How does a binder get a grip on a stretch of β-sheet where oily side chains lie among amides and charges? Covering the oily ones is worth something, but any polar group buried along the way gives up its water and needs a new partner. That was the problem posed by our target, a lipocalin family protein from Aureivirga.

Here is the target sequence: MKNLFKLLVLIILFTGCSSDDDSNEILDTPPPFSIINTWVVDSQVDGGEEIALNDCNSKYSMEVRGDNTCTVNRYLKNGEGDCINYTSELKWKQNNDGQFHFESDDGYFHAEGILIEDVLFVILFYENEFRRYKMVLN

And here is the starting binder, a 115-residue nanobody: EVQLVESGGGLVQAGESLRLSCAASGSTFRIFLMGWYRQPPGKQREGVAAITSQGRTKYAESVKGRFAISKANAKNTVYLQMNSLRPEDTAVYYCKVEDFVGDYWGQGTQVTVSS

A model of the two together, with the target as the first chain:
Amino acid sequence: MKNLFKLLVLIILFTGCSSDDDSNEILDTPPPFSIINTWVVDSQVDGGEEIALNDCNSKYSMEVRGDNTCTVNRYLKNGEGDCINYTSELKWKQNNDGQFHFESDDGYFHAEGILIEDVLFVILFYENEFRRYKMVLN
Amino acid sequence: EVQLVESGGGLVQAGESLRLSCAASGSTFRIFLMGWYRQPPGKQREGVAAITSQGRTKYAESVKGRFAISKANAKNTVYLQMNSLRPEDTAVYYCKVEDFVGDYWGQGTQVTVSS
């Protein structure tokens, strides 16, 4: 069943549909951190080094909700130097490897995320561009 | 900790081809970008080609149509096929890999193209 081929290496990295052992384990304490939060950008990550954002794109936020929806607010300067807000609505899921996937209905705007303690590292993809962000709780 | 092993460099004649490879191991996080940079003698390192985890590619203008980047999905391995090589392609070629939190560089492999 569930072909062995997809399970070996790919399940570790890409997570299959079902797991051979689900996450039914009972936690005596609540997990310390949840993706369901409002996340604000702290810095851009490039070359393994944090880079401070400008006064416009520092306003990026992601509101991740328990109904598997997410609102992404992007702020970009136009050709006149004005800071313009662009809002995108995404759906999200957590893969079996624990990483997060966010995608618009048409699949054209998406993001990948990983939660490390209280920090959300996000790669936002739009068109042929991507940006890496370190996001912190609001 | 990510480790990169590059291979495939060498000395060739103008017009010939080489294929570089780079295998990444030890990654804790998903690798989303793999690529190649080069440093010609006495010059700054410059981007050559990159491929995303989704298969999207980018090329420097100087190599478009001659170089092709590809990857083997299951092996975290990236390849650079270099065709119609020219003396100005002579450089140390570096593999670069990016995951969610950092960038990692190979040790470099020499490519020398004689006229």

All the structures and binding outcomes you will meet were predicted by computer, not measured. Residues are numbered straight along each chain, without any antibody convention. A script chose the changes, and each variant was built on and compared with the best design so far, which I'll call the reference. The starting nanobody had no convincing pose on the target.

Applied to that start, phenylalanine 32 to valine in CDR1 and glycine 102 to aspartate in CDR3 were predicted to favor binding. A pose emerged, with the binder's Val32 against the target's Ile123 and its Asp102 grazing the target's Gly48 and Arg132. Valine beside isoleucine is a natural hydrophobic pairing, but I can't divide the credit between two simultaneous changes. Both were carried forward.

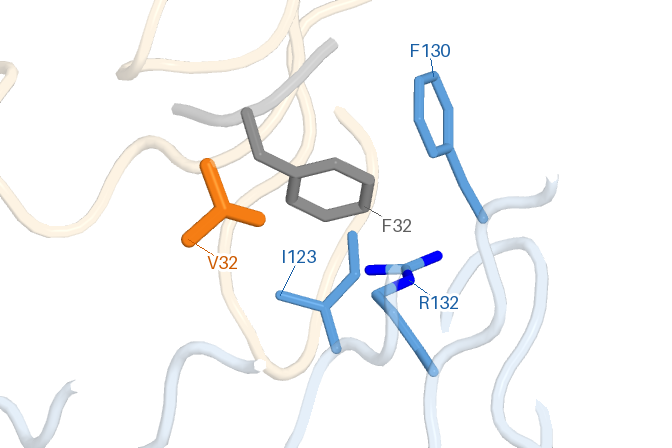
Phenylalanine 32 to valine near the target's Ile123, Phe130 and Arg132, with the old side chain gray, the new one orange and target residues blue. Each close-up shows one of several predicted models, with close polar atoms joined by dashes; the description keeps to bonds found in a majority of the models.

Arginine 56 to asparagine in CDR2, paired with aspartate 102 back to glycine, was evaluated next, and the computed call was unfavorable. No reliable pose remained. The binder's Arg56 had rested on the target's His110, hydrogen-bonding to it and to the Gly107 backbone. Asparagine may have been too short for that, though the loss of Asp102 and its light contacts could also have mattered.

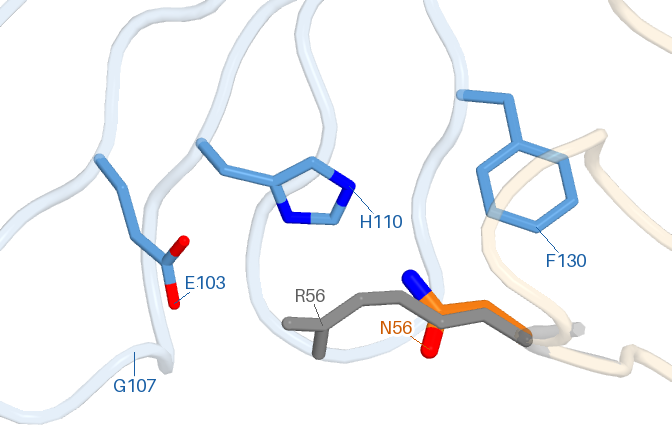
Arginine 56 to asparagine, laid onto the earlier pose, with the target's Glu103, Gly107, His110 and Phe130.

If glutamine 54 went to glycine and lysine 58 to asparagine, both in CDR2, binding was expected to be poorer. The binder's Gln54 had only brushed the target's His110 and Glu112, whereas its Lys58 had lain against the target's Asn128 and Phe130 and formed a salt bridge with Glu129. Asparagine has neither lysine's reach nor its charge, and glycine loosens a loop, so either could explain why the pose dissolved.

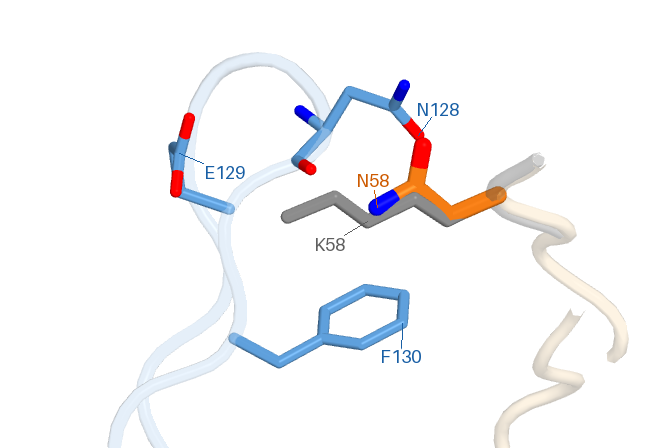
Lysine 58 to asparagine, laid onto the earlier pose, with the target's Asn128, Glu129 and Phe130.

For threonine 57 to arginine, also in CDR2, the model's verdict was inconsequential. The threonine had scarcely reached the target's Asn128, and the arginine found no lasting partner. The binder's neighboring Arg56 gained a salt bridge with the target's Glu103, to no net benefit, and the reference stood.

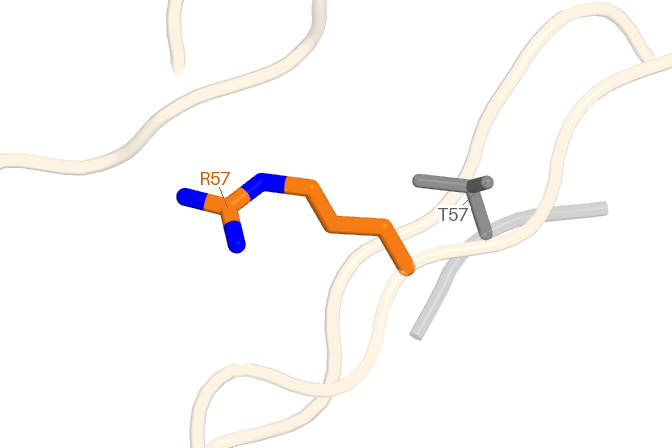
Threonine 57 to arginine, with no target residue close enough to be drawn.

Relative to the reference, threonine 52 to valine made the predicted interaction weaker. This CDR2 threonine had sat against the target's Phe125 and Phe130, where you might expect valine to be comfortable, yet the model could no longer place the binder. Perhaps the hydroxyl helped shape the loop; the contacts don't tell us.

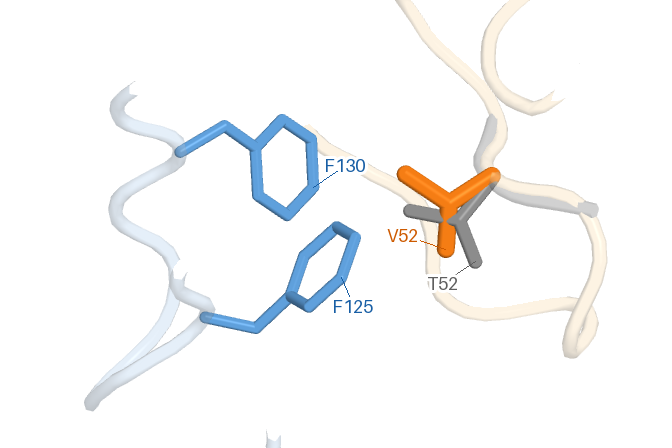
Threonine 52 to valine, laid onto the earlier pose, with the target's Phe125 and Phe130.

With phenylalanine 100 to tyrosine in CDR3, predicted binding improved. The phenylalanine had nestled among the target's Gln99, Glu112, Gly113, Ile114, Phe121, Val122 and Ile123. Tyrosine kept all of those contacts but the last and added hydrogen bonds to Gln99 and the Gly113 backbone. The ring apparently covered the oily surface while the hydroxyl satisfied polar groups beside it. This became the reference.

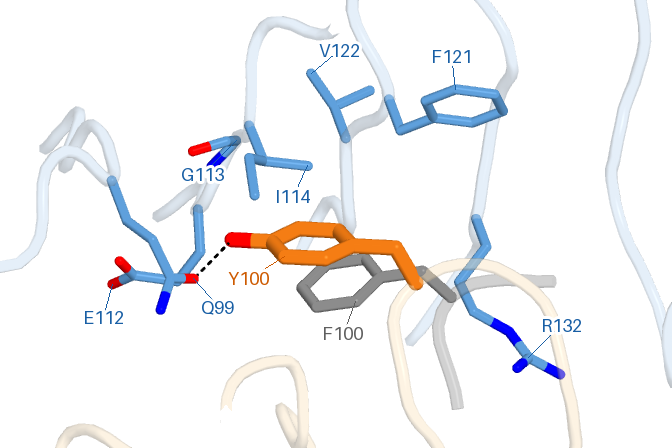
Phenylalanine 100 to tyrosine among the target's Gln99, Glu112, Gly113, Ile114, Phe121 and Val122.

Applied to this reference, glutamate 98 to arginine and aspartate 102 to serine, both in CDR3, disfavored binding in the model. The binder's Glu98 had formed a salt bridge with the target's Arg132; the arginine lay on the target's Ile123 and Phe130, with its positive charge close to that of Arg132. Serine kept a backbone hydrogen bond to Arg132 but lost aspartate's salt bridge to the target's Lys2. The pose shifted too, bringing the binder's Ser53 to the target's Asp97 and parting its Lys58 from the target's Asn128. The new contacts seemingly did not repay the losses.

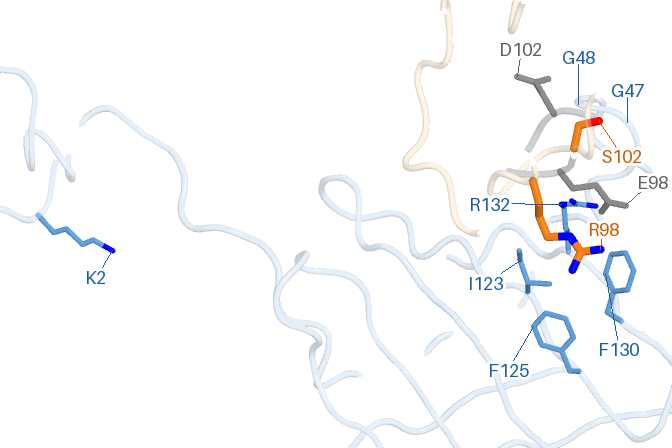
Glutamate 98 to arginine and aspartate 102 to serine, with the target's Lys2, Ile123, Phe130 and Arg132.

Glutamine 54 to serine was evaluated alone, and the computed call was strongly unfavorable. In the reference, this glutamine lay against the target's His101 and Glu112; with serine, no credible pose was found. I infer that this particular pose relied on a side chain long enough to reach them.

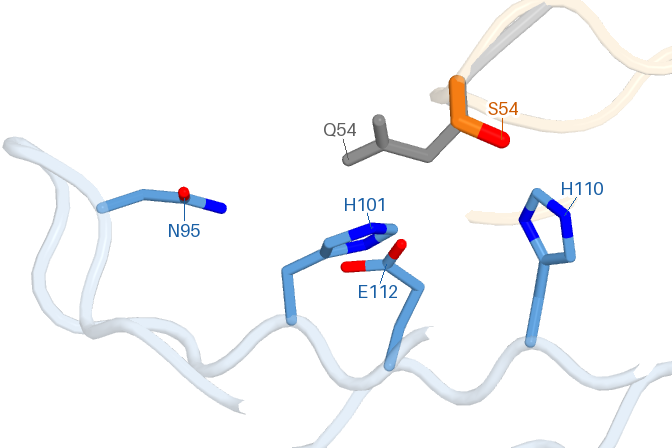
Glutamine 54 to serine, laid onto the earlier pose, with the target's Asn95, His101, His110 and Glu112.

If arginine 30 in CDR1 went to valine and aspartate 102 to serine, binding was expected to be comparable. The binder's position 30 traded contact with the target's Ile114 for contact with Gln99, and Ser102 merely skimmed the target's Gly48 and Arg132. The binder's Val101 lost contacts while its Asp103 gained a hydrogen bond to the target's Gly47 backbone, so the exchanges may have balanced. Neither change was kept.

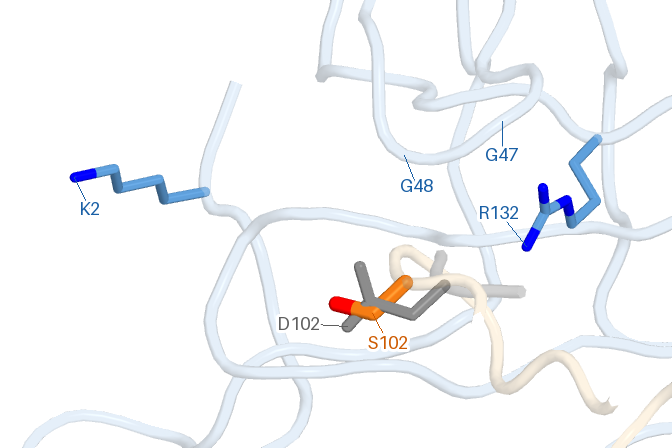
Aspartate 102 to serine, with the target's Lys2, Gly47, Gly48 and Arg132.

For serine 27 to valine in CDR1 with arginine 56 to aspartate, the model's verdict was severely detrimental. The binder's Ser27 had no regular partner, and its Arg56 by now only grazed the target's Gly107, His110 and Phe125. Reversing a charge near an acid-rich surface might have been costly, but such faint contacts don't explain the loss of the whole pose.

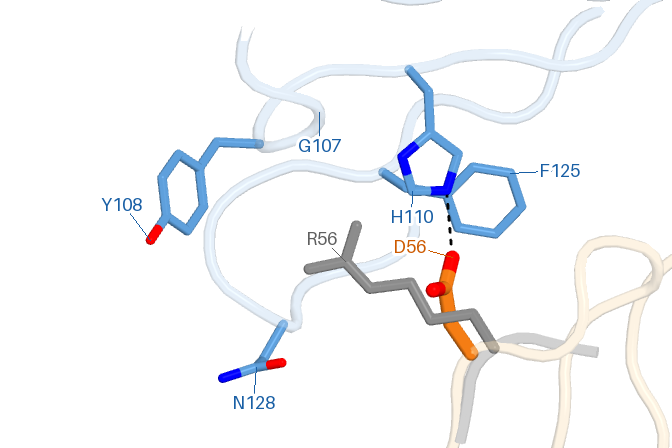
Arginine 56 to aspartate, with the target's Gly107, Tyr108, His110, Phe125 and Asn128.

Relative to the reference, aspartate 102 to serine by itself made the predicted interaction neither stronger nor weaker. The salt bridge to the target's Lys2 vanished, while the binder's position 102 kept its backbone hydrogen bond to the target's Arg132. That salt bridge therefore looked dispensable, which suggested that the earlier setback with Arg98 was not the serine's doing alone. Aspartate stayed.

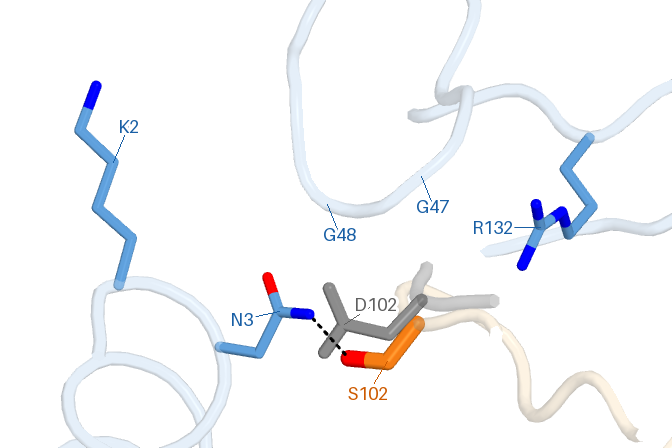
Aspartate 102 to serine, with the target's Lys2, Asn3, Gly47, Gly48 and Arg132.

With serine 27 to glycine and, in CDR3, valine 101 to leucine, predicted binding weakened. The binder's position 27 made no steady contact either way. Its Val101 had touched the target's Val45 and Phe121, with backbone hydrogen bonds to Gly48 and Arg132; leucine kept only Phe121. The longer side chain may have nudged the loop out of register, though I can't exclude an effect of the glycine.

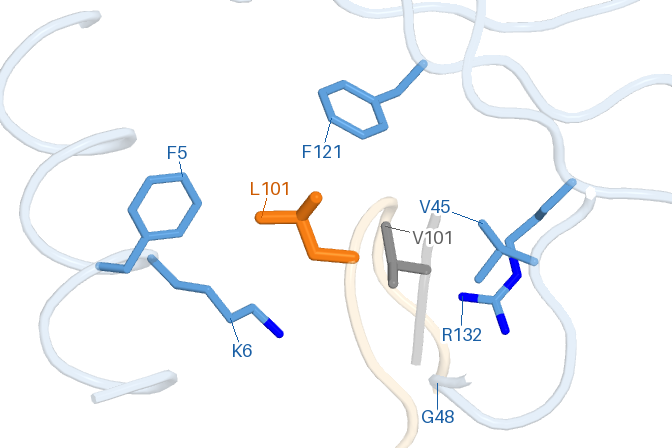
Valine 101 to leucine, with the target's Val45, Gly48, Phe121 and Arg132.

Applied to the reference, aspartate 103 to tyrosine in CDR3 was predicted to disfavor binding heavily. The aspartate had rested on the target's Gly47 and formed a salt bridge with Arg132, despite the like charge of the target's Asp46 nearby. A bulky neutral ring cannot make that bridge, which is plausibly why no stable pose survived.

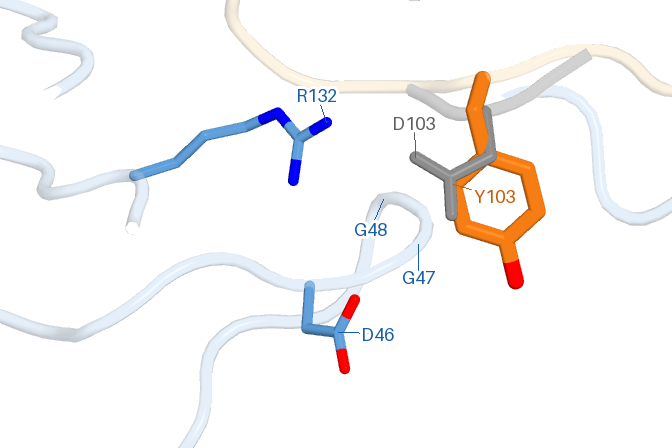
Aspartate 103 to tyrosine, with the target's Asp46, Gly47, Gly48 and Arg132.

Arginine 30 to valine and glutamate 98 to arginine were then evaluated together, and the computed call was favorable. The pose shifted. The binder's Val30 touched the target's Gln99 as well as Ile114, and its Arg98 again gave up the salt bridge to lie on the target's Ile123 and Phe130, close to Arg132. The binder's Phe29 reached the target's Phe121, its Ile31 backbone bonded to Gln99 and its Ser53 to Asp97, while its Val32, Leu33 and Lys58 lost contacts.

Neither change had helped when paired with Ser102, so the benefit seemed to depend on the combination. Perhaps removing one arginine let CDR1 settle into the pose that the other encouraged. Both were carried forward.

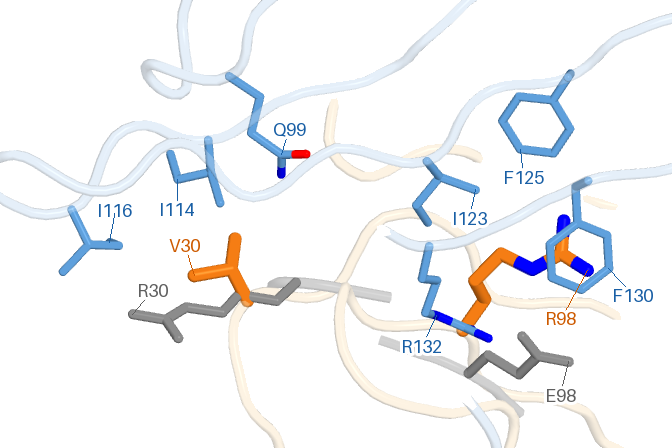
Arginine 30 to valine and glutamate 98 to arginine, with the target's Gln99, Ile114, Ile123, Phe130 and Arg132.

If serine 53 in CDR2 went to glycine and tyrosine 100 to leucine, binding was expected to be far poorer. The binder's Ser53 had hydrogen-bonded to the target's Asp97 and Gln99, and its Tyr100 had filled the patch around the target's Ile114 and Phe121 while bonding to Gln99 and Gly113. Two hydroxyls and an aromatic ring went at once, so I can't say which cost the binder its pose.

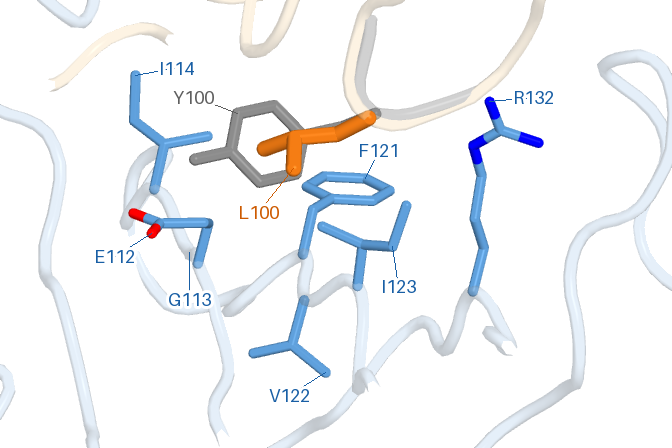
Tyrosine 100 to leucine, with the target's Glu112, Gly113, Ile114, Phe121, Val122 and Ile123.

For leucine 33 to glutamate in CDR1 with glutamine 54 to serine, the model's verdict was beneficial. The binder's position 33 had no steady partner before or after, and serine touched the target's Asn95 just as glutamine had. Since the pose shift, position 54 no longer leaned on the target's His101 and Glu112, which may be why serine was now tolerated. The binder's Phe29 gained contact with the target's Ile116, and its Val101 with Gly48, but the source of the improvement remained unclear. This became the reference.

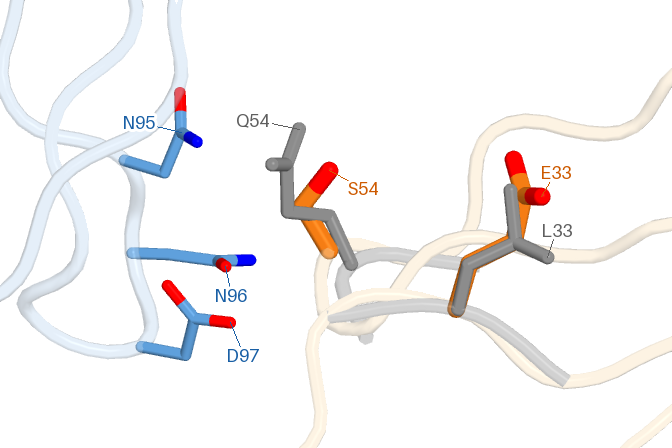
Leucine 33 to glutamate and glutamine 54 to serine, with the target's Asn95, Asn96 and Asp97.

Relative to that reference, serine 53 to asparagine made the predicted interaction weaker. Asparagine still hydrogen-bonded to the target's Gln99, but exchanged Asp97 for Asn95. The binder's Val32 regained the target's Ile123, while its Phe29 left Phe121. A small hydroxyl apparently suited this spot better than a larger amide.

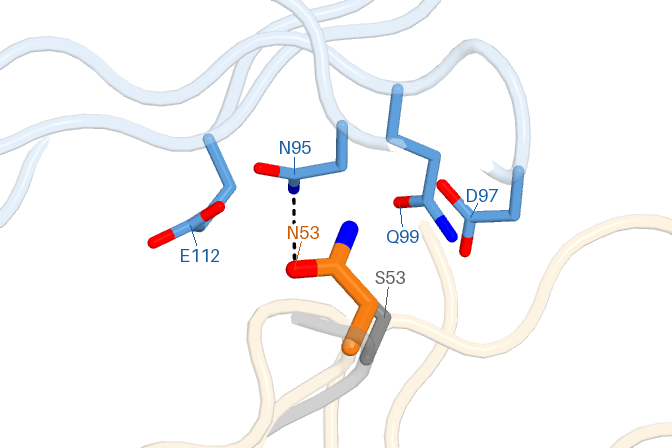
Serine 53 to asparagine, with the old binder laid onto the new pose, near the target's Asn95, Asp97, Gln99 and Glu112.

So the best design overall was the one carrying Val30, Val32, Glu33, Ser54, Arg98, Tyr100 and Asp102. It was predicted to bind far better than the start, although its modelled interface earned only moderate confidence.

Here is its sequence: EVQLVESGGGLVQAGESLRLSCAASGSTFVIVEMGWYRQPPGKQREGVAAITSSGRTKYAESVKGRFAISKANAKNTVYLQMNSLRPEDTAVYYCKVRDYVDDYWGQGTQVTVSS

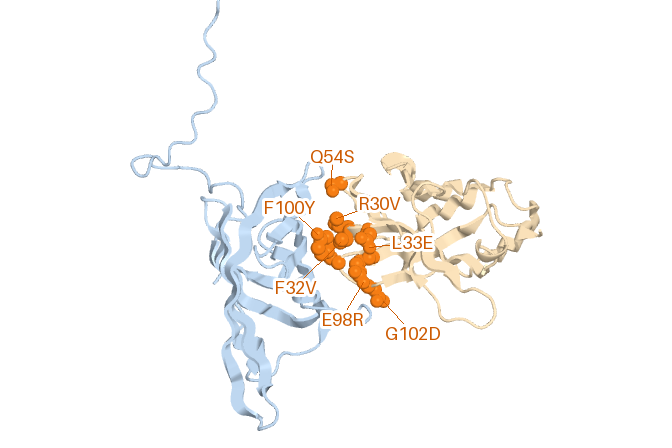
The whole final complex, with the target pale blue, the binder pale orange and side chains that differ from the start as orange spheres.

What, then, did this target want? The predictions favored a tyrosine at binder position 100, its ring against the target's Ile114, Phe121 and Ile123, with hydrogen bonds to Gln99 and Gly113. Further along CDR3, they favored a compact valine at 101, backbone hydrogen bonds to the target's Gly48 and Arg132, and an aspartate at 103 to pair with that arginine. Position 102 accepted aspartate or serine.

The binder's hydrophobic Phe29 and Val30 covered the target's Ile116, Phe121 and Ile114, and its small, polar Ser53 linked the target's Asp97 and Gln99. Its Arg98 lay across the target's Ile123, Phe125 and Phe130, but was favored only in company with Val30.

The predictions argued against a bulky neutral residue at binder position 103, an amide at 53 and, in the earlier pose, valine at 52. They also warned against judging a side chain apart from its setting: serine 54 was heavily disfavored in one pose and belonged to the best design in another.